Fitting a nanobody to an FkbM methyltransferase domain

This site on a methyltransferase FkbM domain-containing protein from Stappiaceae mixes nonpolar side chains with acids, arginines and exposed backbone. A binder has to cover the nonpolar surface while leaving the polar groups either a partner or access to water.

Target sequence: MTTTEIYSTYPQETLTDLRETLAGQLEHVFGPVRGSLRHELWVVEKALGMHGAYFSNSGQDKFLNDAVLKNREGGIFLELGGYDGITGSNTLFFEKELGWTGLLIEPVPSNYAQAASVRRCACLNAAVGAPVPVADFLEIRSGYTQSGGLIDSIAPDLLDRIRLHPEHDERIARIPVRSIRDILEDMGIDRIDYLSLDVEGGEMAVLREFPFETVPVDTWSIENISDSPEIPSFMAGKGYEVIEFIGIDEIYRAT

Starting nanobody (VHH): QVQLQESGGGLVQAGGSLRLSCAASEHISGAKAVGWFRQAPGKEREFVAAIFLKLEVTYYADSVKGRFTISRDNAKRTQYLQMSSLKPEDTAVYYCAAAERMGGFLEPGGYVYWGQGTQVTVSS

Folding the sequences together gives this model.
């Protein structure tokens, strides 16, 4: 039984007490611990029936709307690693409720097809990173289905754990990798209000290709599952600062 | 000077099909997307569909998704709108247009080049 499933069995008074305890603890932590507490708080609050308009796994969309974007209408988003277009989407709230449009990029064809069927934004079936004609892509067909990605970007110990799932079934696809710089040029995207970057360990390869000099981005959510100091150091060099930790994501804003 | 020209409009019964074409007189070097809008009498011009040229990514308005298909022949500089399962509410003047950026492509103001329009009439 997952943590989410367990909380759904709790009395509402117990969930309310837990929510208050977690909120109090949150004030005293930073970094990945803060991200984990924000995730736990988010799950408890959803069990209380809160946040029905939002889709993110840990409250990234609600936080960014409340703290940074403030119900801005008609913005432009970019979602890299869009999965099925709904589950855990950092951008669907903005599309659905605030009239935003944008681009969702998903490398797995079945996920892409699902996203394209339900999203109004443009959807592209592609892998992004350092451009090459062919790379090995891990598609996980059962088991930890959201953990697929470019094999060279997946930490070896994480790959071992993924493959230990009792129902694990995988396919190795040989696919091209595209530069995000080229995609943005081809789509005529010259500014981004919110960029969600979740490519399962390939984040730095995408960031090194990103055209910071020509495409301003107001705010980012960047997955940093390994808590690497490289991502925040790189972003600081590009004029961005971390403003929050939510789940395994770091939230950045231009300084 | 670039000219966009629509063709293929006409009268059709509900449930029928039409294929609209839009040809450009010359290459539009800055164009990223081409699209279709429509305007019924007394209404504002509304987005119908668009295709981004290099990646061939498509967009559709909710009212036409599943019934209309946009496509592009880049060699001929021609875009097509295949309309099927037509309804009387699809009656409008259909305009093709080209955009140089993604921002605002769901609105007429995001488009730089426009055709003259072709009438589609769907009778009950």
């Amino acid at each position: 039984m997952t943590t989410t499933e367990i909380y759904s069995t709790y009395p509402q008074e117990t969930l309310t007490d837990l929510r208050e305890t977690l909120a109090g603890q949150l004030e005293h932590v930073f970094g990945p611990v803060r991200g984990s507490l924000r995730h736990e708080l988010w799950v408890v609050e959803k069990a209380l029936g809160m946040h029905g308009a939002y889709f993110s796994n840990s409250g990234q969309d609600k936080f960014l709307n409340d703290a940074v974007l403030k119900n801005r209408e008609g913005g432009i988003f970019l979602e890299l690693g869009g999965y099925d277009g709904i589950t855990g989407s950092n951008t669907l709230f903005f599309e659905k409720e605030l009239g935003w449009t944008g681009l969702l990029i998903e490398p797995v064809p079945s996920n892409y097809a699902q996203a394209a069927s339900v999203r109004r934004c443009a959807c592209l079936n592609a892998a992004v990173g350092a451009p090459v004609p062919v790379a090995d892509f891990l598609e996980i067909r059962s088991g930890y289905t959201q953990s697929g990605g470019l094999i060279d970007s997946i930490a070896p110990d994480l790959l071992d754990r993924i493959r230990l799932h009792p129902e694990h079934d995988e396919r190795i696809a040989r696919i091209p990798v595209r530069s995000i710089r080229d995609i943005l040029e081809d789509m005529g995207i010259d500014r981004i209000d919110y960029l969600s970057l979740d490519v399962e360990g390939g984040e730095m390869a995408v960031l090194r290709e990103f055209p910071f000099e020509t495409v301003p981005v107001d705010t980012w959510s960047i997955e940093n599952i390994s808590d690497s100091p490289e991502i925040p150091s790189f972003m600081a060099g590009k004029g961005y600062e971390v403003i929050e930790f939510i789940g395994i994501d770091e939230i950045y804003r231009a300084t | 000077q670039v000219q966009l020209q629509e063709s293929g409009g006409g009268l059709v019964q509900a449930g029928g099909s039409l294929r609209l074409s839009c040809a450009a007189s010359e290459h539009i070097s800055g164009a990223k997307a081409v699209g279709w809008f429509r305007q019924a009498p007394g209404k504002e011009r509304e987005f119908v569909a668009a295709i981004f040229l290099k990646l061939e990514v498509t967009y559709y308005a909710d009212s036409v998704k599943g019934r209309f298909t946009i496509s592009r022949d880049n060699a001929k500089r021609t875009q097509y709108l295949q309309m099927s399962s037509l309804k009387p509410e699809d009656t409008a003047v259909y305009y093709c247009a080209a955009a140089e950026r993604m921002g605002g492509f769901l609105e007429p103001g995001g488009y730089v080049y426009w055709g003259q329009g072709t009438q589609v009439t769907v009778s009950s």

All structures and binding changes here are computed by a model, not measured. Residues are numbered sequentially along each chain, without an antibody scheme.

At the start, the binder's CDR2 gathers around target M187, with CDR1 and CDR3 also reaching it, and binder framework residue D62 forms a salt bridge with target R120. Each mutant is made from and compared with the template, the best design so far.

1. F52→L + F105→Y. Binder F52 in CDR2 rests on target M187, and F105 in CDR3 on target T101. In this model, the pair appears to leave the binder much worse at binding. No reliable pose emerges. A smaller side chain over the methionine or the added hydroxyl could be responsible.

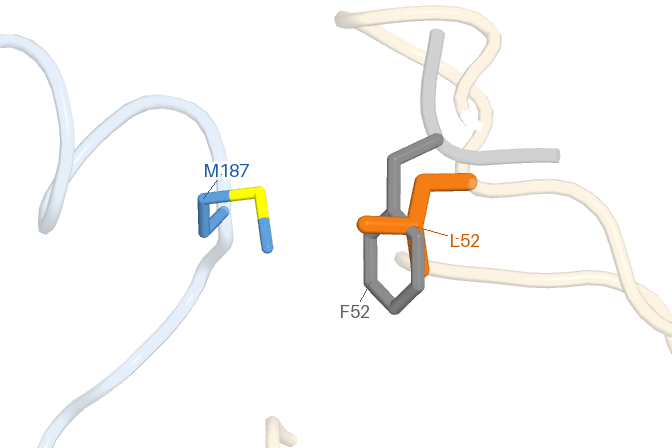
F52→L beside target M187, with the old side chain gray, the new one orange and the target blue. Throughout, dashed lines are the polar contacts of just the one model drawn; the discussion ignores those that don't recur across predictions.

2. K54→R + L55→I. In CDR2, K54 lies against target D186, and L55 against target L124, D186 and M187. After these substitutions, the binder is predicted to show a large loss in affinity. Its placement becomes uncertain. Charge and nonpolar character are both conserved, so shape may matter at one or both positions.

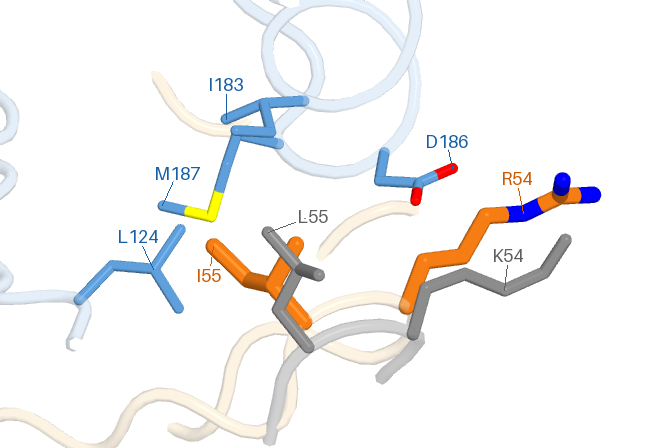
K54→R + L55→I, laid onto the template's pose, with target L124, I183, D186 and M187.

3. R101→G. This CDR3 arginine only grazes target M187, G188 and D190. The substitution seems favorable to predicted binding, and the mutant becomes the template. Glycine makes little contact itself, but neighboring binder M102 gains a backbone hydrogen bond to target M187. Its flexibility may let the loop settle against the target.

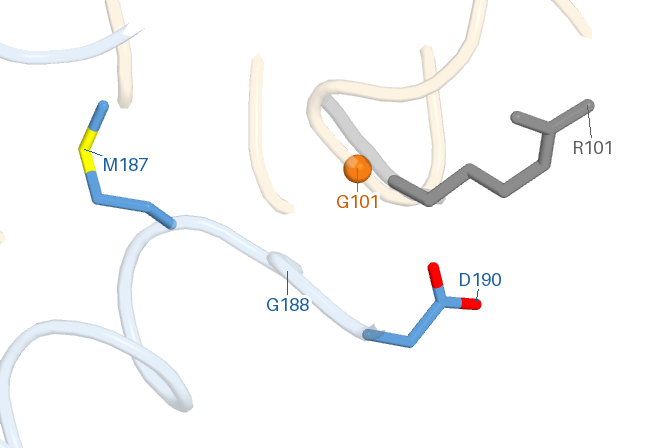
R101→G with target M187, G188 and D190.

4. E56→G + G103→R. E56 in CDR2 has no lasting contact, and G103 in CDR3 just brushes target I76. The modelled complex is likely tighter than with the template, and both substitutions are carried forward. G56 remains unengaged, while R103 forms a salt bridge with target D190 and lies against target R191 despite their like charges. The ion pair is a plausible cause, though the two changes are not tested apart.

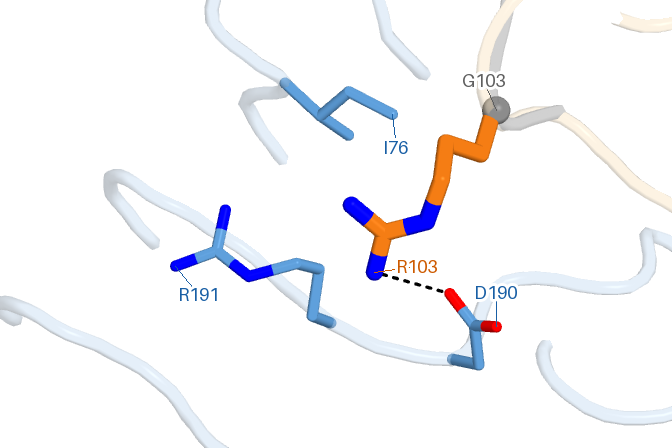
G103→R with target I76, D190 and R191.

5. K32→N. K32 in CDR1 holds target E185 through a salt bridge and a hydrogen bond to its backbone, and touches target M187 and G188. In this mutant, predicted recognition of the target is much poorer. The model finds no dependable pose. Asparagine, short and neutral, probably cannot replace lysine's reach and charge.

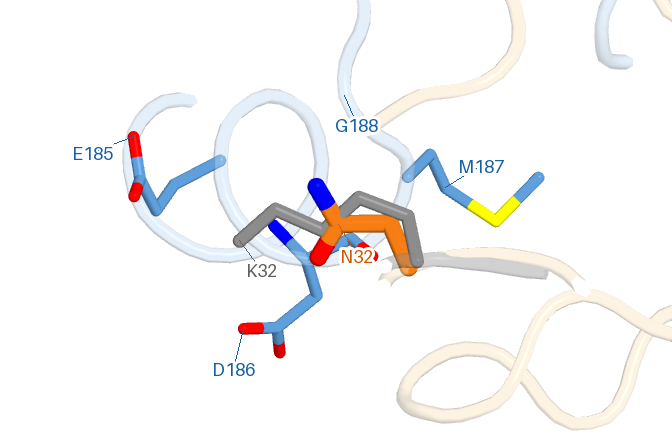
K32→N, laid onto the template's pose, with target E185, D186, M187 and G188.

6. K54→Y. The binder's lysine sits against target D186. Per the model, tyrosine probably impairs recognition severely. There is no trustworthy structure to inspect, but a flexible, positive side chain may suit this acidic spot better than a bulky ring, even without a salt bridge.

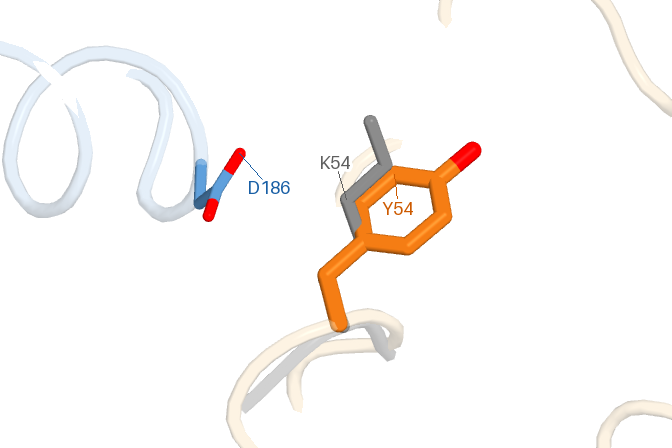
K54→Y beside target D186.

7. F52→Y + M102→V. Binder F52 covers target M187. M102 in CDR3 contacts target I76, G102 and I189, and bonds backbone to backbone with target G188. In this model, the pair appears to leave the binder far worse at binding. The pose is unresolved. Short, branched valine might lose packing or strain the loop, and the tyrosine hydroxyl could also contribute.

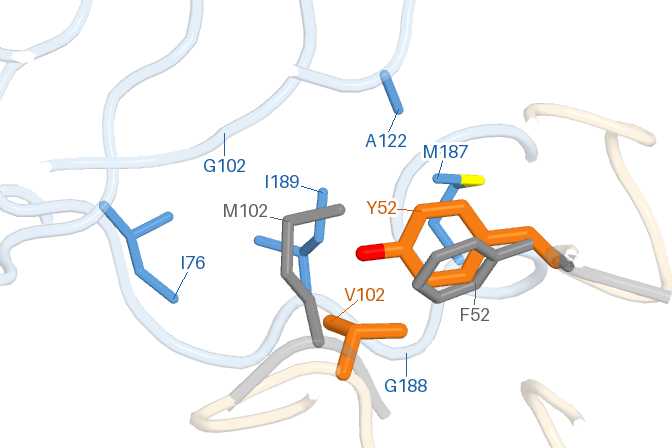
F52→Y + M102→V, laid onto the template's pose, with target I76, G102, A122, M187, G188 and I189.

8. Y59→D + F105→W. Y59 in CDR2 lies along target R120, C121 and A122, hydrogen bonding to the R120 backbone, while binder F105 touches target T101. After these substitutions, the binder is expected to show a steep loss in affinity. D59 only skims the surface, W105 shifts to target I189, and binder M102 loses target I76. Losing the tyrosine's broad contact is a likely cost, and tryptophan may also displace CDR3.

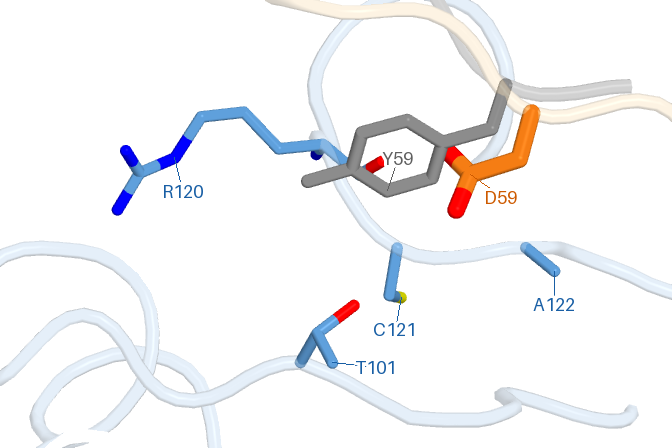
Y59→D with target T101, R120, C121 and A122.

9. K54→N + M102→Q. Binder K54 meets target D186, while M102 meets target I76, G102 and I189 and the G188 backbone. Placed in the template, the pair seems strongly unfavorable to predicted binding. No convincing complex results. One change removes a positive charge near an acid and the other puts an amide near isoleucines, so either could be costly.

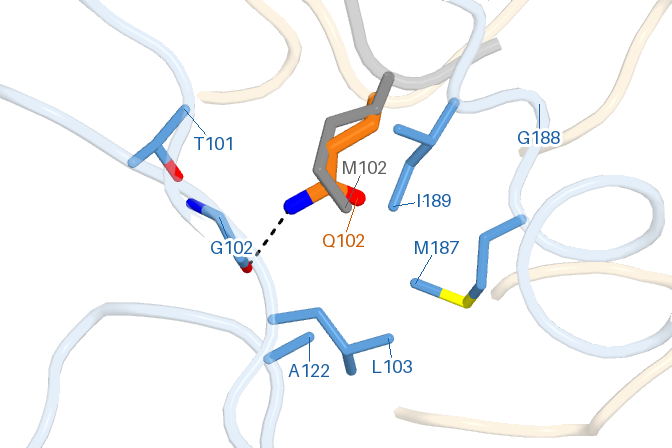
M102→Q with target residues including G102, M187, G188 and I189.

10. E100→R + F105→L. In CDR3, E100 scarcely reaches target G188, and F105 rests on target T101. The computed complex is likely tighter, and both substitutions join the template. R100 stays marginal and L105 has no stable contact. However, binder Y59 gains packing on target G102 and M187, and binder M102 trades target G102 for T101. The benefit may be indirect, arising from resettled loops or from removing a negative charge near an acidic surface.

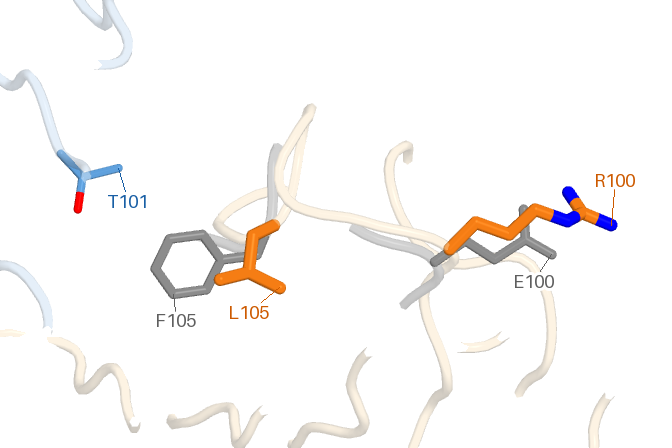
E100→R + F105→L with target T101.

11. F52→Y. The binder's phenylalanine on target M187 is now changed alone. In this mutant, modelled recognition is far poorer. Tyrosine still touches M187, but binder Y59 loses target G102 and M187, and binder M102 slips from target T101 back to G102. A single hydroxyl seems enough to disturb the surrounding packing.

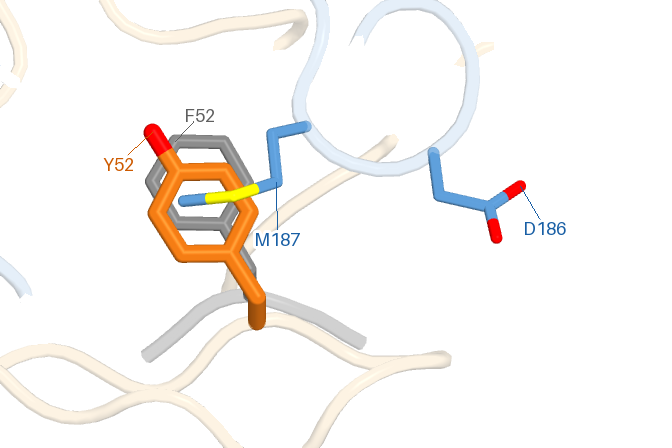
F52→Y with target D186 and M187.

12. R100→G. Binder R100 makes only a glancing contact with target G188. Per the model, glycine probably leaves recognition intact, and the template keeps R100. G100 is equally peripheral, and binder M102 adds contact with target G102. The gain in mutant 10 therefore probably owes more to losing E100 or to F105→L than to the arginine.

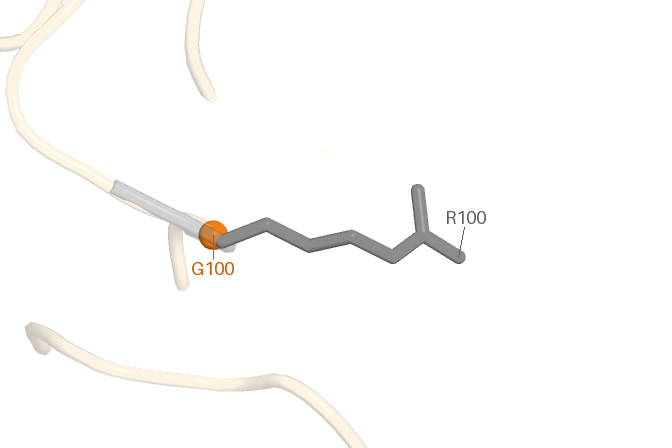
R100→G, with no target residue near enough to draw.

13. F52→M + L55→M. Binder F52 contacts target M187, and L55 now contacts target I183, D186 and M187. In this model, the two methionines appear to leave the binder much worse at binding. Both keep these contacts, and M55 adds target L124. Among other shifts, however, binder K32 loses its salt bridge to target E185 and its packing on M187. Flexible side chains may fill the space without holding the interface in the same arrangement.

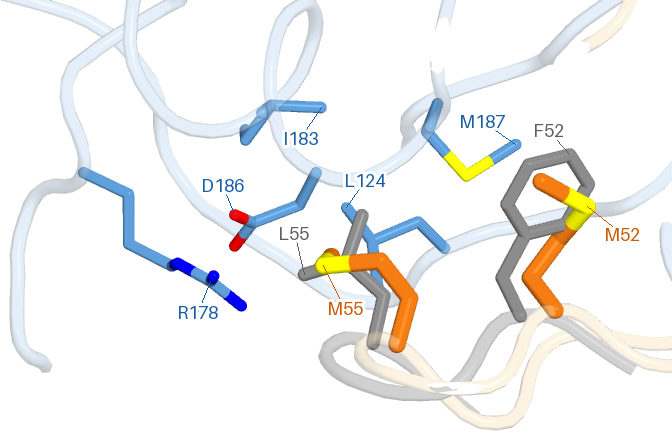
F52→M + L55→M with target L124, R178, I183, D186 and M187.

14. L105→F + E107→R. Neither of these CDR3 residues has a persistent target contact. After the substitutions, the binder is predicted to show a loss in affinity. F105 brushes target T101 and R107 finds no partner, while binder Y59 loses target M187 and binder M102 returns from target T101 to G102. This partly reverses the shifts of mutant 10, suggesting that leucine suits position 105, although the charge reversal could also be responsible.

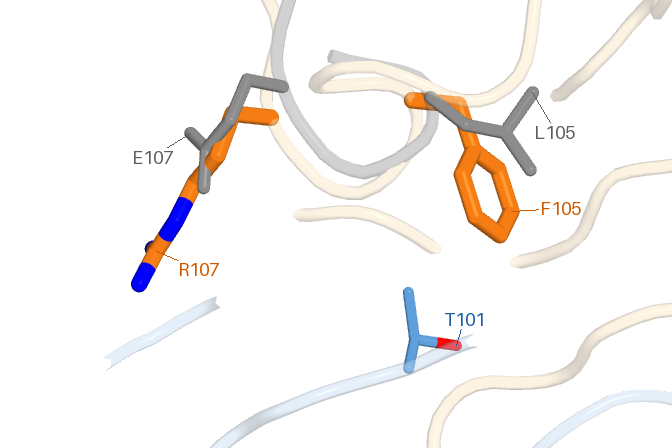
L105→F + E107→R with target T101.

15. M102→Y. Binder M102 nestles among target I76, T101 and I189, with backbone hydrogen bonds to target M187 and G188. Tyrosine here seems highly unfavorable to computed binding. The binder can no longer be placed reliably. A rigid ring may not fit where methionine bends, which could also pull the backbones apart.

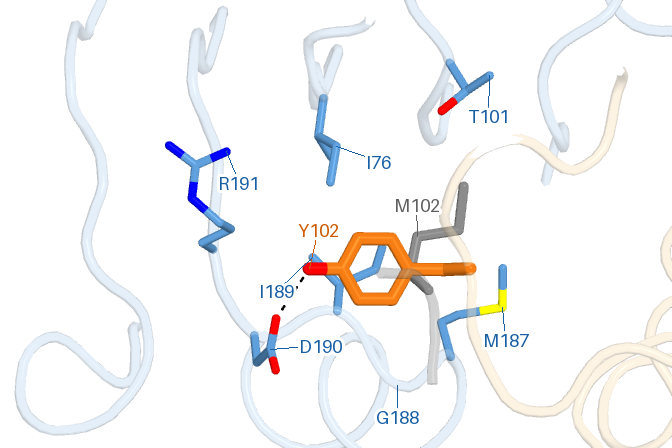
M102→Y with target residues including I76, T101, M187, G188 and I189.

16. L55→R. Binder L55 lies on the target helix bearing I183, D186 and M187. The modelled complex is likely far looser than with the template. No credible pose remains. Although target D186 offers an opposite charge, burying arginine against its nonpolar neighbors probably costs more than an ion pair could repay.

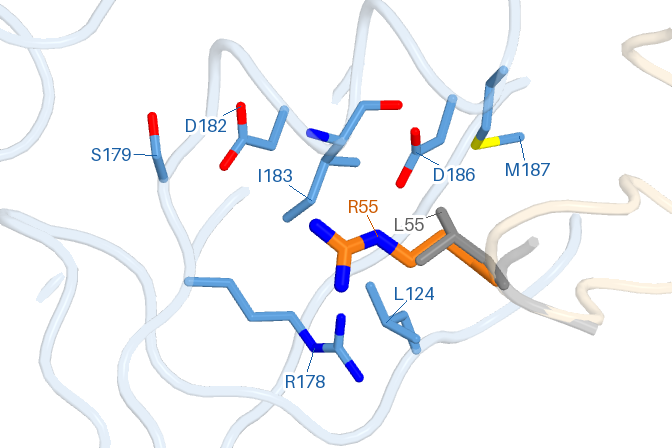
L55→R, laid onto the template's pose, with target residues including L124, R178, I183, D186 and M187.

The best design is mutant 10, which carries E56→G + E100→R + R101→G + G103→R + F105→L. Its interface is modelled with confidence, and it is predicted to bind far better than the starting nanobody.

Final sequence: QVQLQESGGGLVQAGGSLRLSCAASEHISGAKAVGWFRQAPGKEREFVAAIFLKLGVTYYADSVKGRFTISRDNAKRTQYLQMSSLKPEDTAVYYCAAARGMRGLLEPGGYVYWGQGTQVTVSS

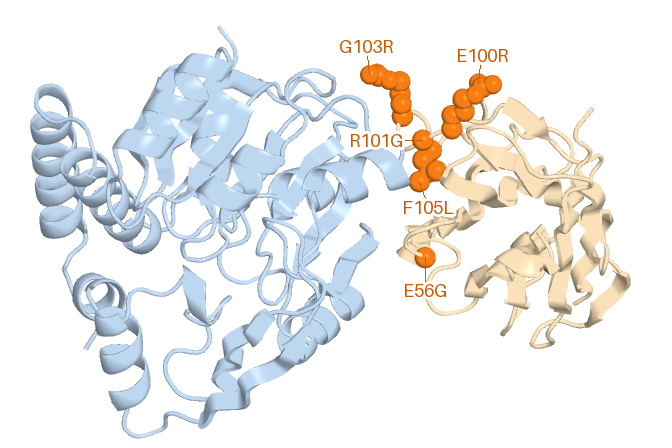
The final complex, with the target pale blue, the binder pale orange and side chains that differ from the start as orange spheres.

The predictions favor preserving a closely fitted, nonpolar core around target M187. On the binder, that means phenylalanine at 52, leucine at 55 and tyrosine at 59, alongside the untested V57. Flexible M102 reaches target I76 and I189 while pairing with the target's backbone. Around this core, the favored designs put positive side chains beside the target's acids: binder K32 at E185, K54 at D186 and R103 at D190. Binder D62, also untested, pairs with target R120.

The predicted gains come from positions at the edge of the interface, mostly in CDR3. Glycine at 101 helps by itself, whereas arginine at 103 and leucine at 105 each arrive with a second substitution, and position 100 accepts arginine or glycine. The predictions argue against a hydroxyl at 52, arginine at 55, tyrosine at 54 or 102, and a short, neutral residue at 32. Even conservative replacements in the core fare badly in the model, including some that keep their direct contacts.